Designing a minibinder for a Streptococcus iniae DUF1722 protein

A lysine stands out on the DUF1722 domain-containing protein of Streptococcus iniae: the starting binder leans on its long side chain and pairs its charge with acidic residues. Beside it stretches a helical surface rich in aromatic rings. The binder has 87 residues and three helices, with helix 2 lying across that surface. All structures and outcomes here come from computation, and none from an experiment.

Target sequence: MIEKREKLLSEKLWAEYKYEVLSKCPRTYLQIREYLKNDFVEVAQVQFLISKAQELEENPFYVINASEHMWGYFKKVATNDEKEAFFALLEAYKKKEVNKRAYYSGLSETFREIP

Starting binder: MSARERFRRALNSFFRAFDVLVARYERAREEAEEGGDDDAEEEEERLRRLLFFAFLFLLIALLRPPESEEEIEEDEEEIARFRRRLQ

Predicted starting complex, target first:
């Protein structure tokens, strides 16, 4: 009973923070993922690992890796235009040329067209 | 709570909504592939586009984090606005 509650709480906590952890420390991301494969886990251990990852400053290499990890999910179902948009944004980031306000404005117009 | 902490919580909440949307899309895709009708195929396409839109929004937030408190507040407002569209 207590073991099941710890597992559920740990998985809920992990789901909330996993992308932040991945963007800051892929090693910690893998550690937590492997830890949660165990039947017996403690939410305090997961919180500790998340907190340690949160102490790290954002690393451009890890940000790119997190972006490509998320992209792997879509590449089989993305249209060619969507693939071009993703890679254009990633190239703009590598060149330090991301215009966030322009991108948000473009997304808002596109999203408004979706019912 | 500081502006930076509010921003982190908003962004992580958006990640959670994104994961829920992924699961919804995967179910819709399976239903359409298993002989779904035109309504099932339309729902799959709608969710696919919404998911890609949410993905690009997350990507921008990750690639260009806010650098000032003014920018943090602006990004928090954008996150909240887009998150409501995912519900």
């Amino acid at each position: 009973m207590i073991e099941k509650r710890e597992k559920l709480l740990s998985e809920k906590l992990w789901a909330e923070y996993k992308y932040e952890v991945l963007s800051k420390c892929p090693r910690t991301y893998l550690q937590i993922r492997e830890y949660l494969k165990n039947d017996f886990v403690e939410v305090a251990q997961v919180q500790f690992l998340i907190s340690k990852a949160q102490e790290l400053e954002e690393n451009p290499f890890y940000v790119i890796n997190a972006s490509e990890h998320m992209w792997g999910y879509f590449k089989k179902v993305a249209t060619n235009d969507e693939k071009e948009a993703f890679f254009a944004l990633l190239e703009a980031y590598k060149k330090k040329e991301v215009n966030k306000r322009a991108y948000y404005s473009g997304l808002s117009e596109t999203f408004r067209e979706i019912p | 709570m500081s502006a930076r902490e509010r921003f982190r919580r908003a962004l992580n909440s958006f990640f959670r909504a994104f994961d829920v949307l992924v699961a919804r899309y995967e179910r819709a895709r399976e239903e359409a592939e298993e002989g779904g009708d035109d309504d099932a195929e339309e729902e799959e396409e709608r969710l696919r586009r919404l998911l890609f839109f949410a993905f690009l929004f997350l990507l921008i937030a990750l690639l260009r984090p806010p650098e000032s408190e003014e920018e943090i507040e602006e990004d928090e407002e954008e996150i909240a606005r887009f998150r409501r569209r995912l519900q």

Each mutant is built on the working design, the best binder so far, and compared with it. Swaps always refer to binder residues.

Mutant 1. With F18Y, predicted binding is unchanged. F18, on helix 1, rests against target F74. Tyrosine adds a hydroxyl and only grazes that ring, while binder F52 comes into contact with it. One contact may make up for the other. The working design keeps F18.

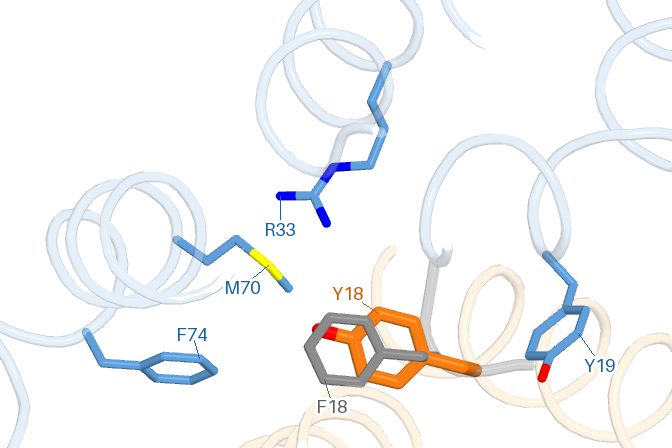
F18Y with target Y19, M70 and F74, showing the old side chain in gray, the new one in orange and the target's residues in blue. Each close-up shows one of several predicted models, with close polar atoms joined by dashes; a bond that most other predictions lack is treated as absent in the text.

Mutant 2. The swaps are E26R+L51P+I60A, and predicted binding worsens sharply. No reliable pose emerges, so only the old contacts offer clues. E26 hydrogen-bonds to target Y73, L51 covers target F74, and I60 nestles among target L89, K100, Y103 and Y104. Proline tends to break a helix and alanine would leave that pocket underfilled, but the blame cannot be divided. The mutant is dropped.

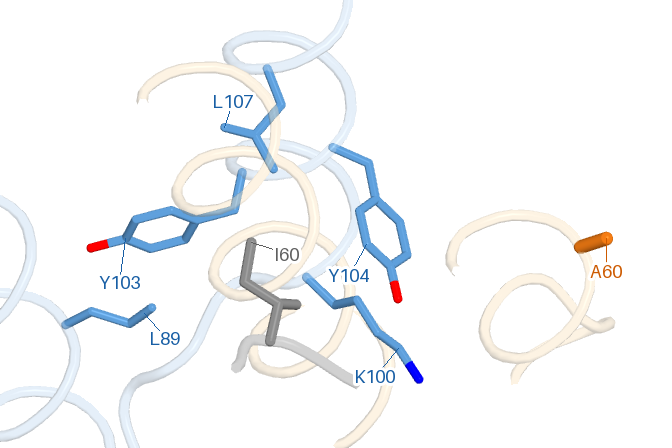
I60A, overlaid on the earlier design's pose, with target L89, K100, Y103 and Y104.

Mutant 3. Carrying R49Y+F52N+F53L, the binder is expected to bind far worse than the working design. Again the model cannot place it with confidence. On helix 2, R49 lies against target I114, F52 against target E82, and F53 against target L107 and F111. Trading a large ring for a small, polar asparagine could be costly, though these swaps are not separated here. The working design stands.

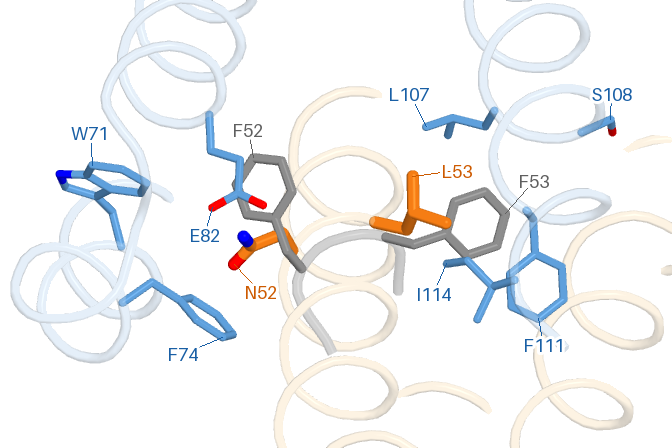
F52N and F53L, overlaid on the earlier design's pose, with target E82, L107 and F111.

Mutant 4. With F53L alone, predicted binding improves. Where phenylalanine meets target L107 and F111, leucine meets target T110, F111 and I114, and binder L86 now reaches F111 too. The smaller, more flexible side chain seems to fit this hydrophobic patch better. The result also points to R49Y, F52N or the combination as the trouble in mutant 3. F53L enters the working design.

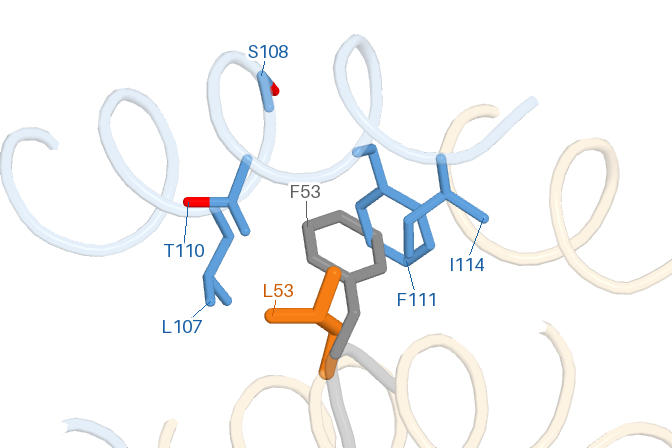
F53L with target L107, T110, F111 and I114.

Mutant 5. The swap is Y25W, and computed binding holds level. Y25, on helix 1, only brushes target V77. The broader tryptophan lies against both V77 and target Y73, yet the added contact brings no clear benefit. The working design keeps Y25.

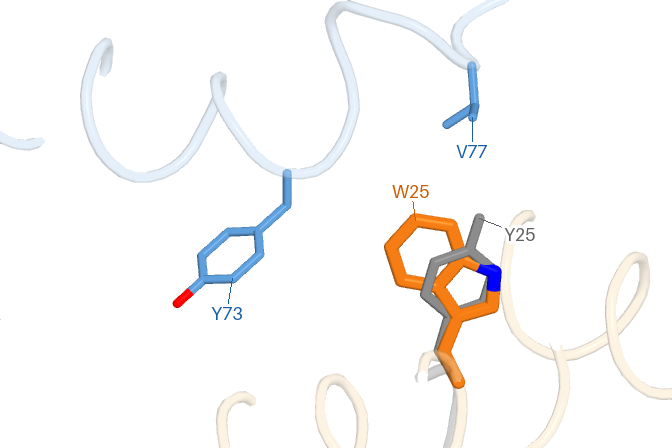
Y25W with target Y73 and V77.

Mutant 6. Carrying R49E+R64K+E71A, the binder is predicted to bind worse. E49 scarcely reaches target I114. In the loop after helix 2, K64 keeps most of the arginine's contacts but loses its hydrogen bond to the backbone of target V98. On helix 3, A71 gives up the salt bridge to target K100, and binder D75 stops packing against that lysine. A looser hold around K100 is a plausible cause, and the mutant is discarded.

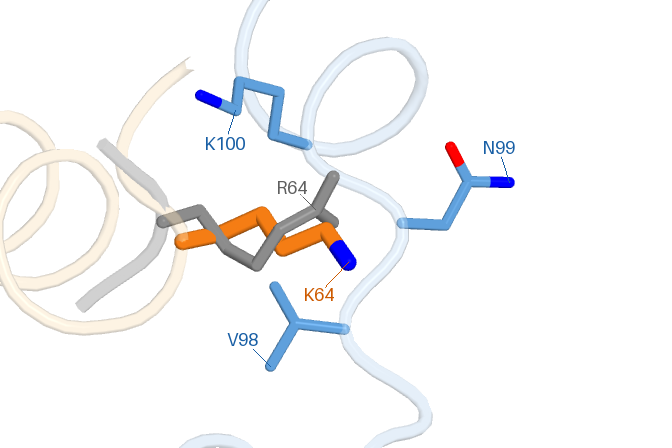
R64K with target V98, N99 and K100.

Mutant 7. With F57L+L63N+E71Q, predicted binding deteriorates greatly. There is no trustworthy pose to inspect. In the working design, F57 covers target Y104 and L107, L63 touches target V63 and Y93, and E71 pairs with target K100. The swaps shrink a ring, put a polar amide on a hydrophobic patch and remove a charge, any of which could matter. None is kept.

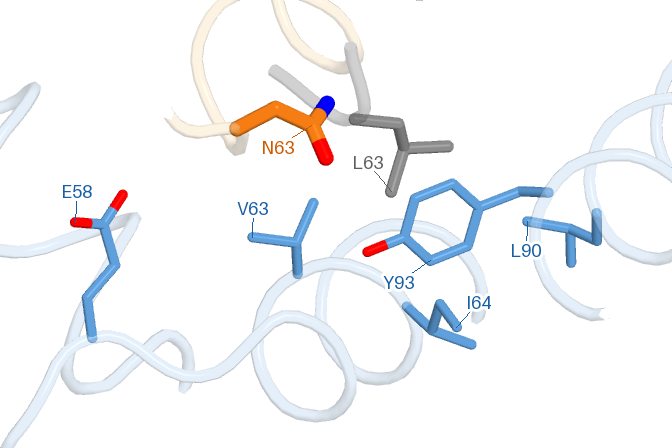
L63N, overlaid on the earlier design's pose, with target V63, L90 and Y93.

Mutant 8. The swaps are F15L+Y25W+L63M, and predicted binding improves. L15 keeps the contacts with target K18, Y19 and L22 and adds target Y29, while W25 rests on target V77. At the end of helix 2, M63 leaves target V63 for L89 and L90 while keeping Y93, perhaps because an unbranched chain can reach further. Y25W alone was neutral, so the gain probably involves F15L or L63M. All three join the working design.

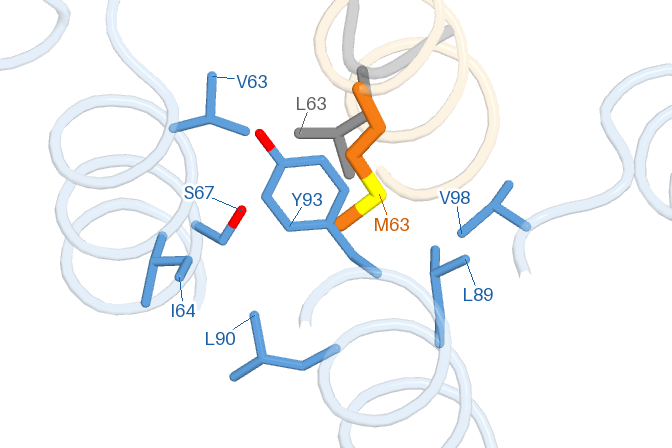
L63M with target V63, L89, L90 and Y93.

Mutant 9. Carrying R46L+L51M+L56V, the binder is expected to bind much like the working design. Position 46 stays at the fringe of target I114 and P115. M51 still covers target F74, and V56 still touches target L107. These helix 2 sites seem to tolerate modest changes of shape among hydrophobic side chains. The swaps are not adopted.

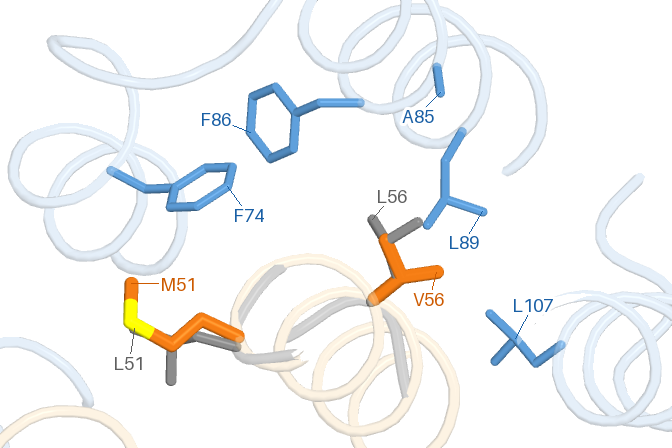
L56V and L51M with target F74, F86 and L107.

Mutant 10. With R16K+L51K+P66Y, predicted binding declines. K16 forms a salt bridge with target E16 but gives up the arginine's hold on target A15 and K18, and nearby binder N12 loses hydrogen bonds to the target backbone. K51 still touches target F74, though it brings a charge to a hydrophobic spot. In the loop, Y66 finds no lasting partner. The new salt bridge apparently cannot offset the rest, and the working design stays.

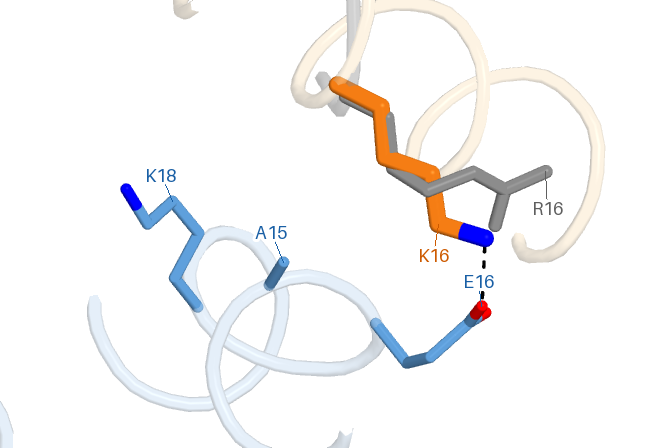
R16K with target A15, E16 and K18.

Mutant 11. The swap is A61R, and predicted binding worsens sharply. A61, on helix 2, only skims target Y104. Arginine packs against that ring and hydrogen-bonds to it, but binder E71 loses its salt bridge and packing with target K100, and binder F7 leaves target Y19. The bulky, positive side chain may unsettle the charge pairing at K100, so a local gain carries a larger cost elsewhere. A61 remains.

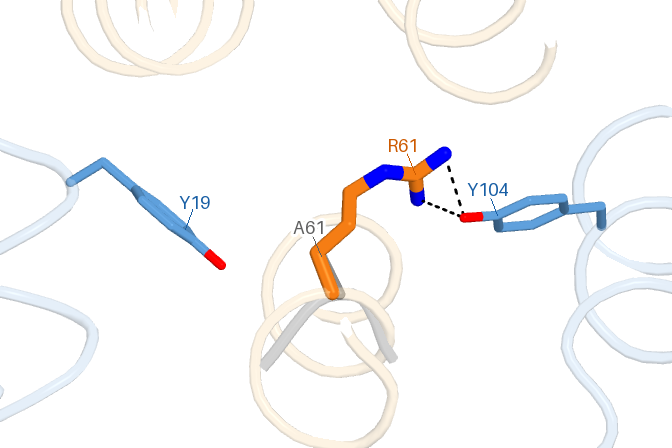
A61R with target Y19 and Y104.

Mutant 12. Carrying L51I+L53F+F55Y, the binder is expected to bind far worse. No convincing pose is found. L53F undoes an earlier gain, and L51I puts a beta-branched residue by target F74. F55 is enclosed by target M70, W71, F74 and F86, where a hydroxyl may lack both room and a partner. The starting binder docks with F53, so that reversal is unlikely to be the whole cause. The mutant is dropped.

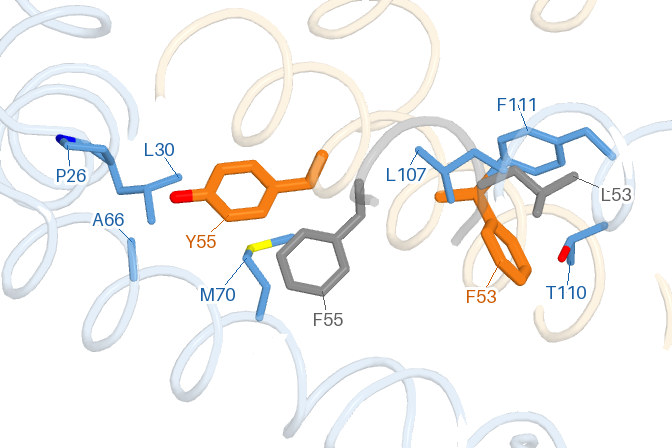
F55Y and L53F, overlaid on the earlier design's pose, with target M70, L107, T110 and F111.

Mutant 13. With F18L+M63R+E78R, predicted binding falls. The binder adopts a different pose. Position 18 moves from target M70 to L22, position 63 leaves target L89, L90 and Y93 for V63, and position 78, on helix 3, loses target Y104. Arginine seems a poor match for the hydrophobic patch that M63 covers, but with the whole binder shifted, no single swap can be blamed. None is carried forward.

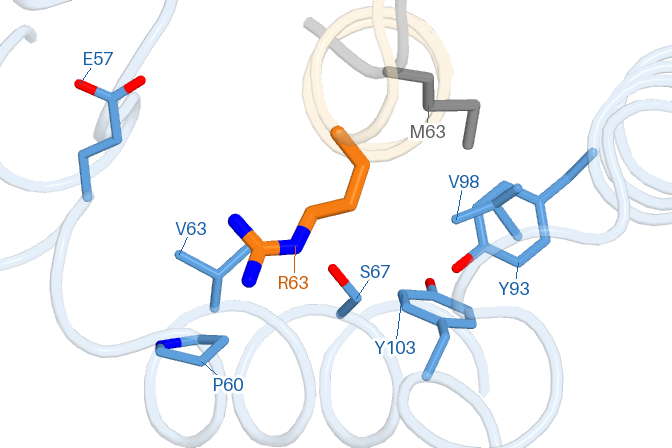
M63R with target V63, S67 and Y93.

Mutant 14. The swaps are L11F+I60M+E78R, and computed binding drops steeply. F11 keeps target Y19 and adds target L22, but M60 retains only L89 and Y104 of the target pocket, losing K100 and Y103. Branched isoleucine may fill this space better than methionine. R78 again leaves target Y104, and its charge may be unwelcome near target K100 and R101. The working design is unchanged.

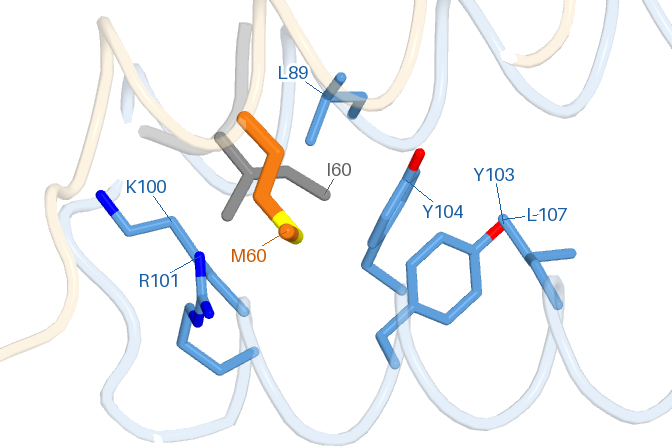
I60M with target L89, K100, Y103 and Y104.

Mutant 15. Carrying F7Y+L21Q+E42A, the binder is predicted to bind better. Y7 has less contact with target Y19 than F7 does, and positions 21 and 42 have no stable target partner before or after. Elsewhere, binder W25 settles against target Y73 and F74 and binder E26 pairs with target R33, while some packing on target L107, F111 and I114 is lost. The swapped residues' contacts do not explain the gain. All three enter the working design.

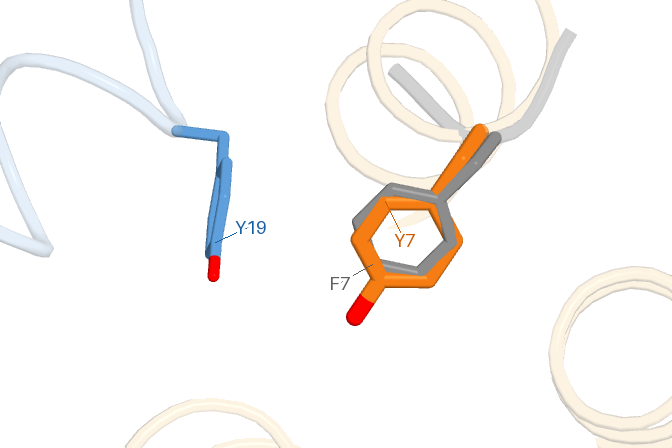
F7Y with target Y19.

Mutant 16. With R16Y+L58A+L59V, predicted binding improves greatly. Y16 lies on target A15 and E16, removing a positive charge from beside target K18. A58 lightly touches target M70, and V59 keeps target S67 and L89 while releasing F86. Binder N12 gains a hydrogen bond to target E20, and binder F18 reaches target Y73. Smaller side chains on helix 2 may let the binder seat more closely, though no swap is tested alone. This becomes the working design.

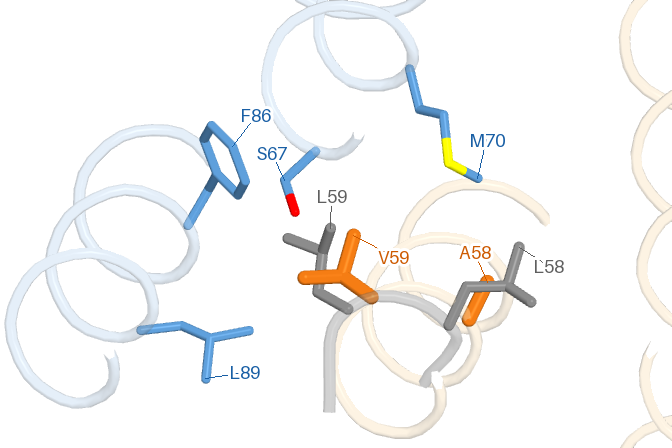
L59V and L58A with target S67, M70, F86 and L89.

The best design overall is mutant 16, predicted to bind far better than the start. It carries F7Y+F15L+R16Y+L21Q+Y25W+E42A+F53L+L58A+L59V+L63M.

Final binder: MSARERYRRALNSFLYAFDVQVARWERAREEAEEGGDDDAEAEEERLRRLLFLAFLFAVIALMRPPESEEEIEEDEEEIARFRRRLQ

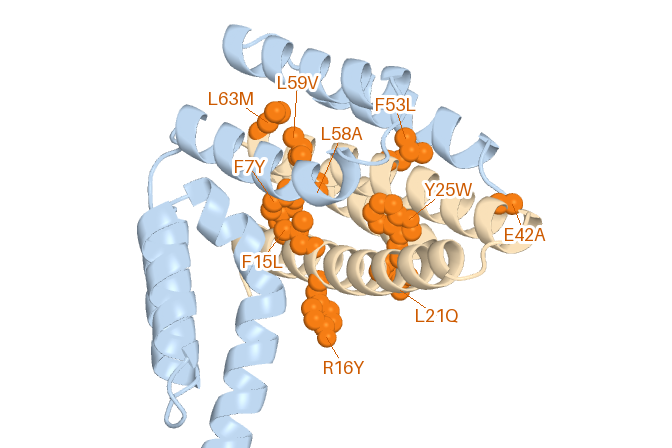
The whole final complex, with the target in pale blue, the binder in pale orange and the side chains that differ from the start as orange spheres.

For this target, the predictions favor a hydrophobic helix 2 whose side chains fit closely without excess bulk. Binder F52 and F55 sit in the aromatic cluster around target W71 and F74, I60 fills the pocket by target Y103 and Y104, and F57 covers Y104. Leucine is preferred to phenylalanine at position 53, against target F111. M63 by target Y93, and the smaller A58 and V59, belong to favored combinations, while positions 51 and 56 appear to accept similar hydrophobic residues.

At the edges, the predictions favor acidic E71 and D75 beside target K100, with R64 bonding to the neighboring target backbone. Helix 1 contributes rings at positions 16, 18 and 25, near target A15, Y73 and F74, and polar N12 and D19 for target E20 and K18.

The clearest predicted liability is arginine at position 61. Evidence from combined swaps also argues against proline or lysine at 51, polar side chains at 52 and 63, a hydroxyl at 55, alanine or methionine at 60, loss of the charge at 71 and arginine at 78. In these models, a new contact is worth little if it comes at the expense of the hydrophobic fit or the pairing with target K100.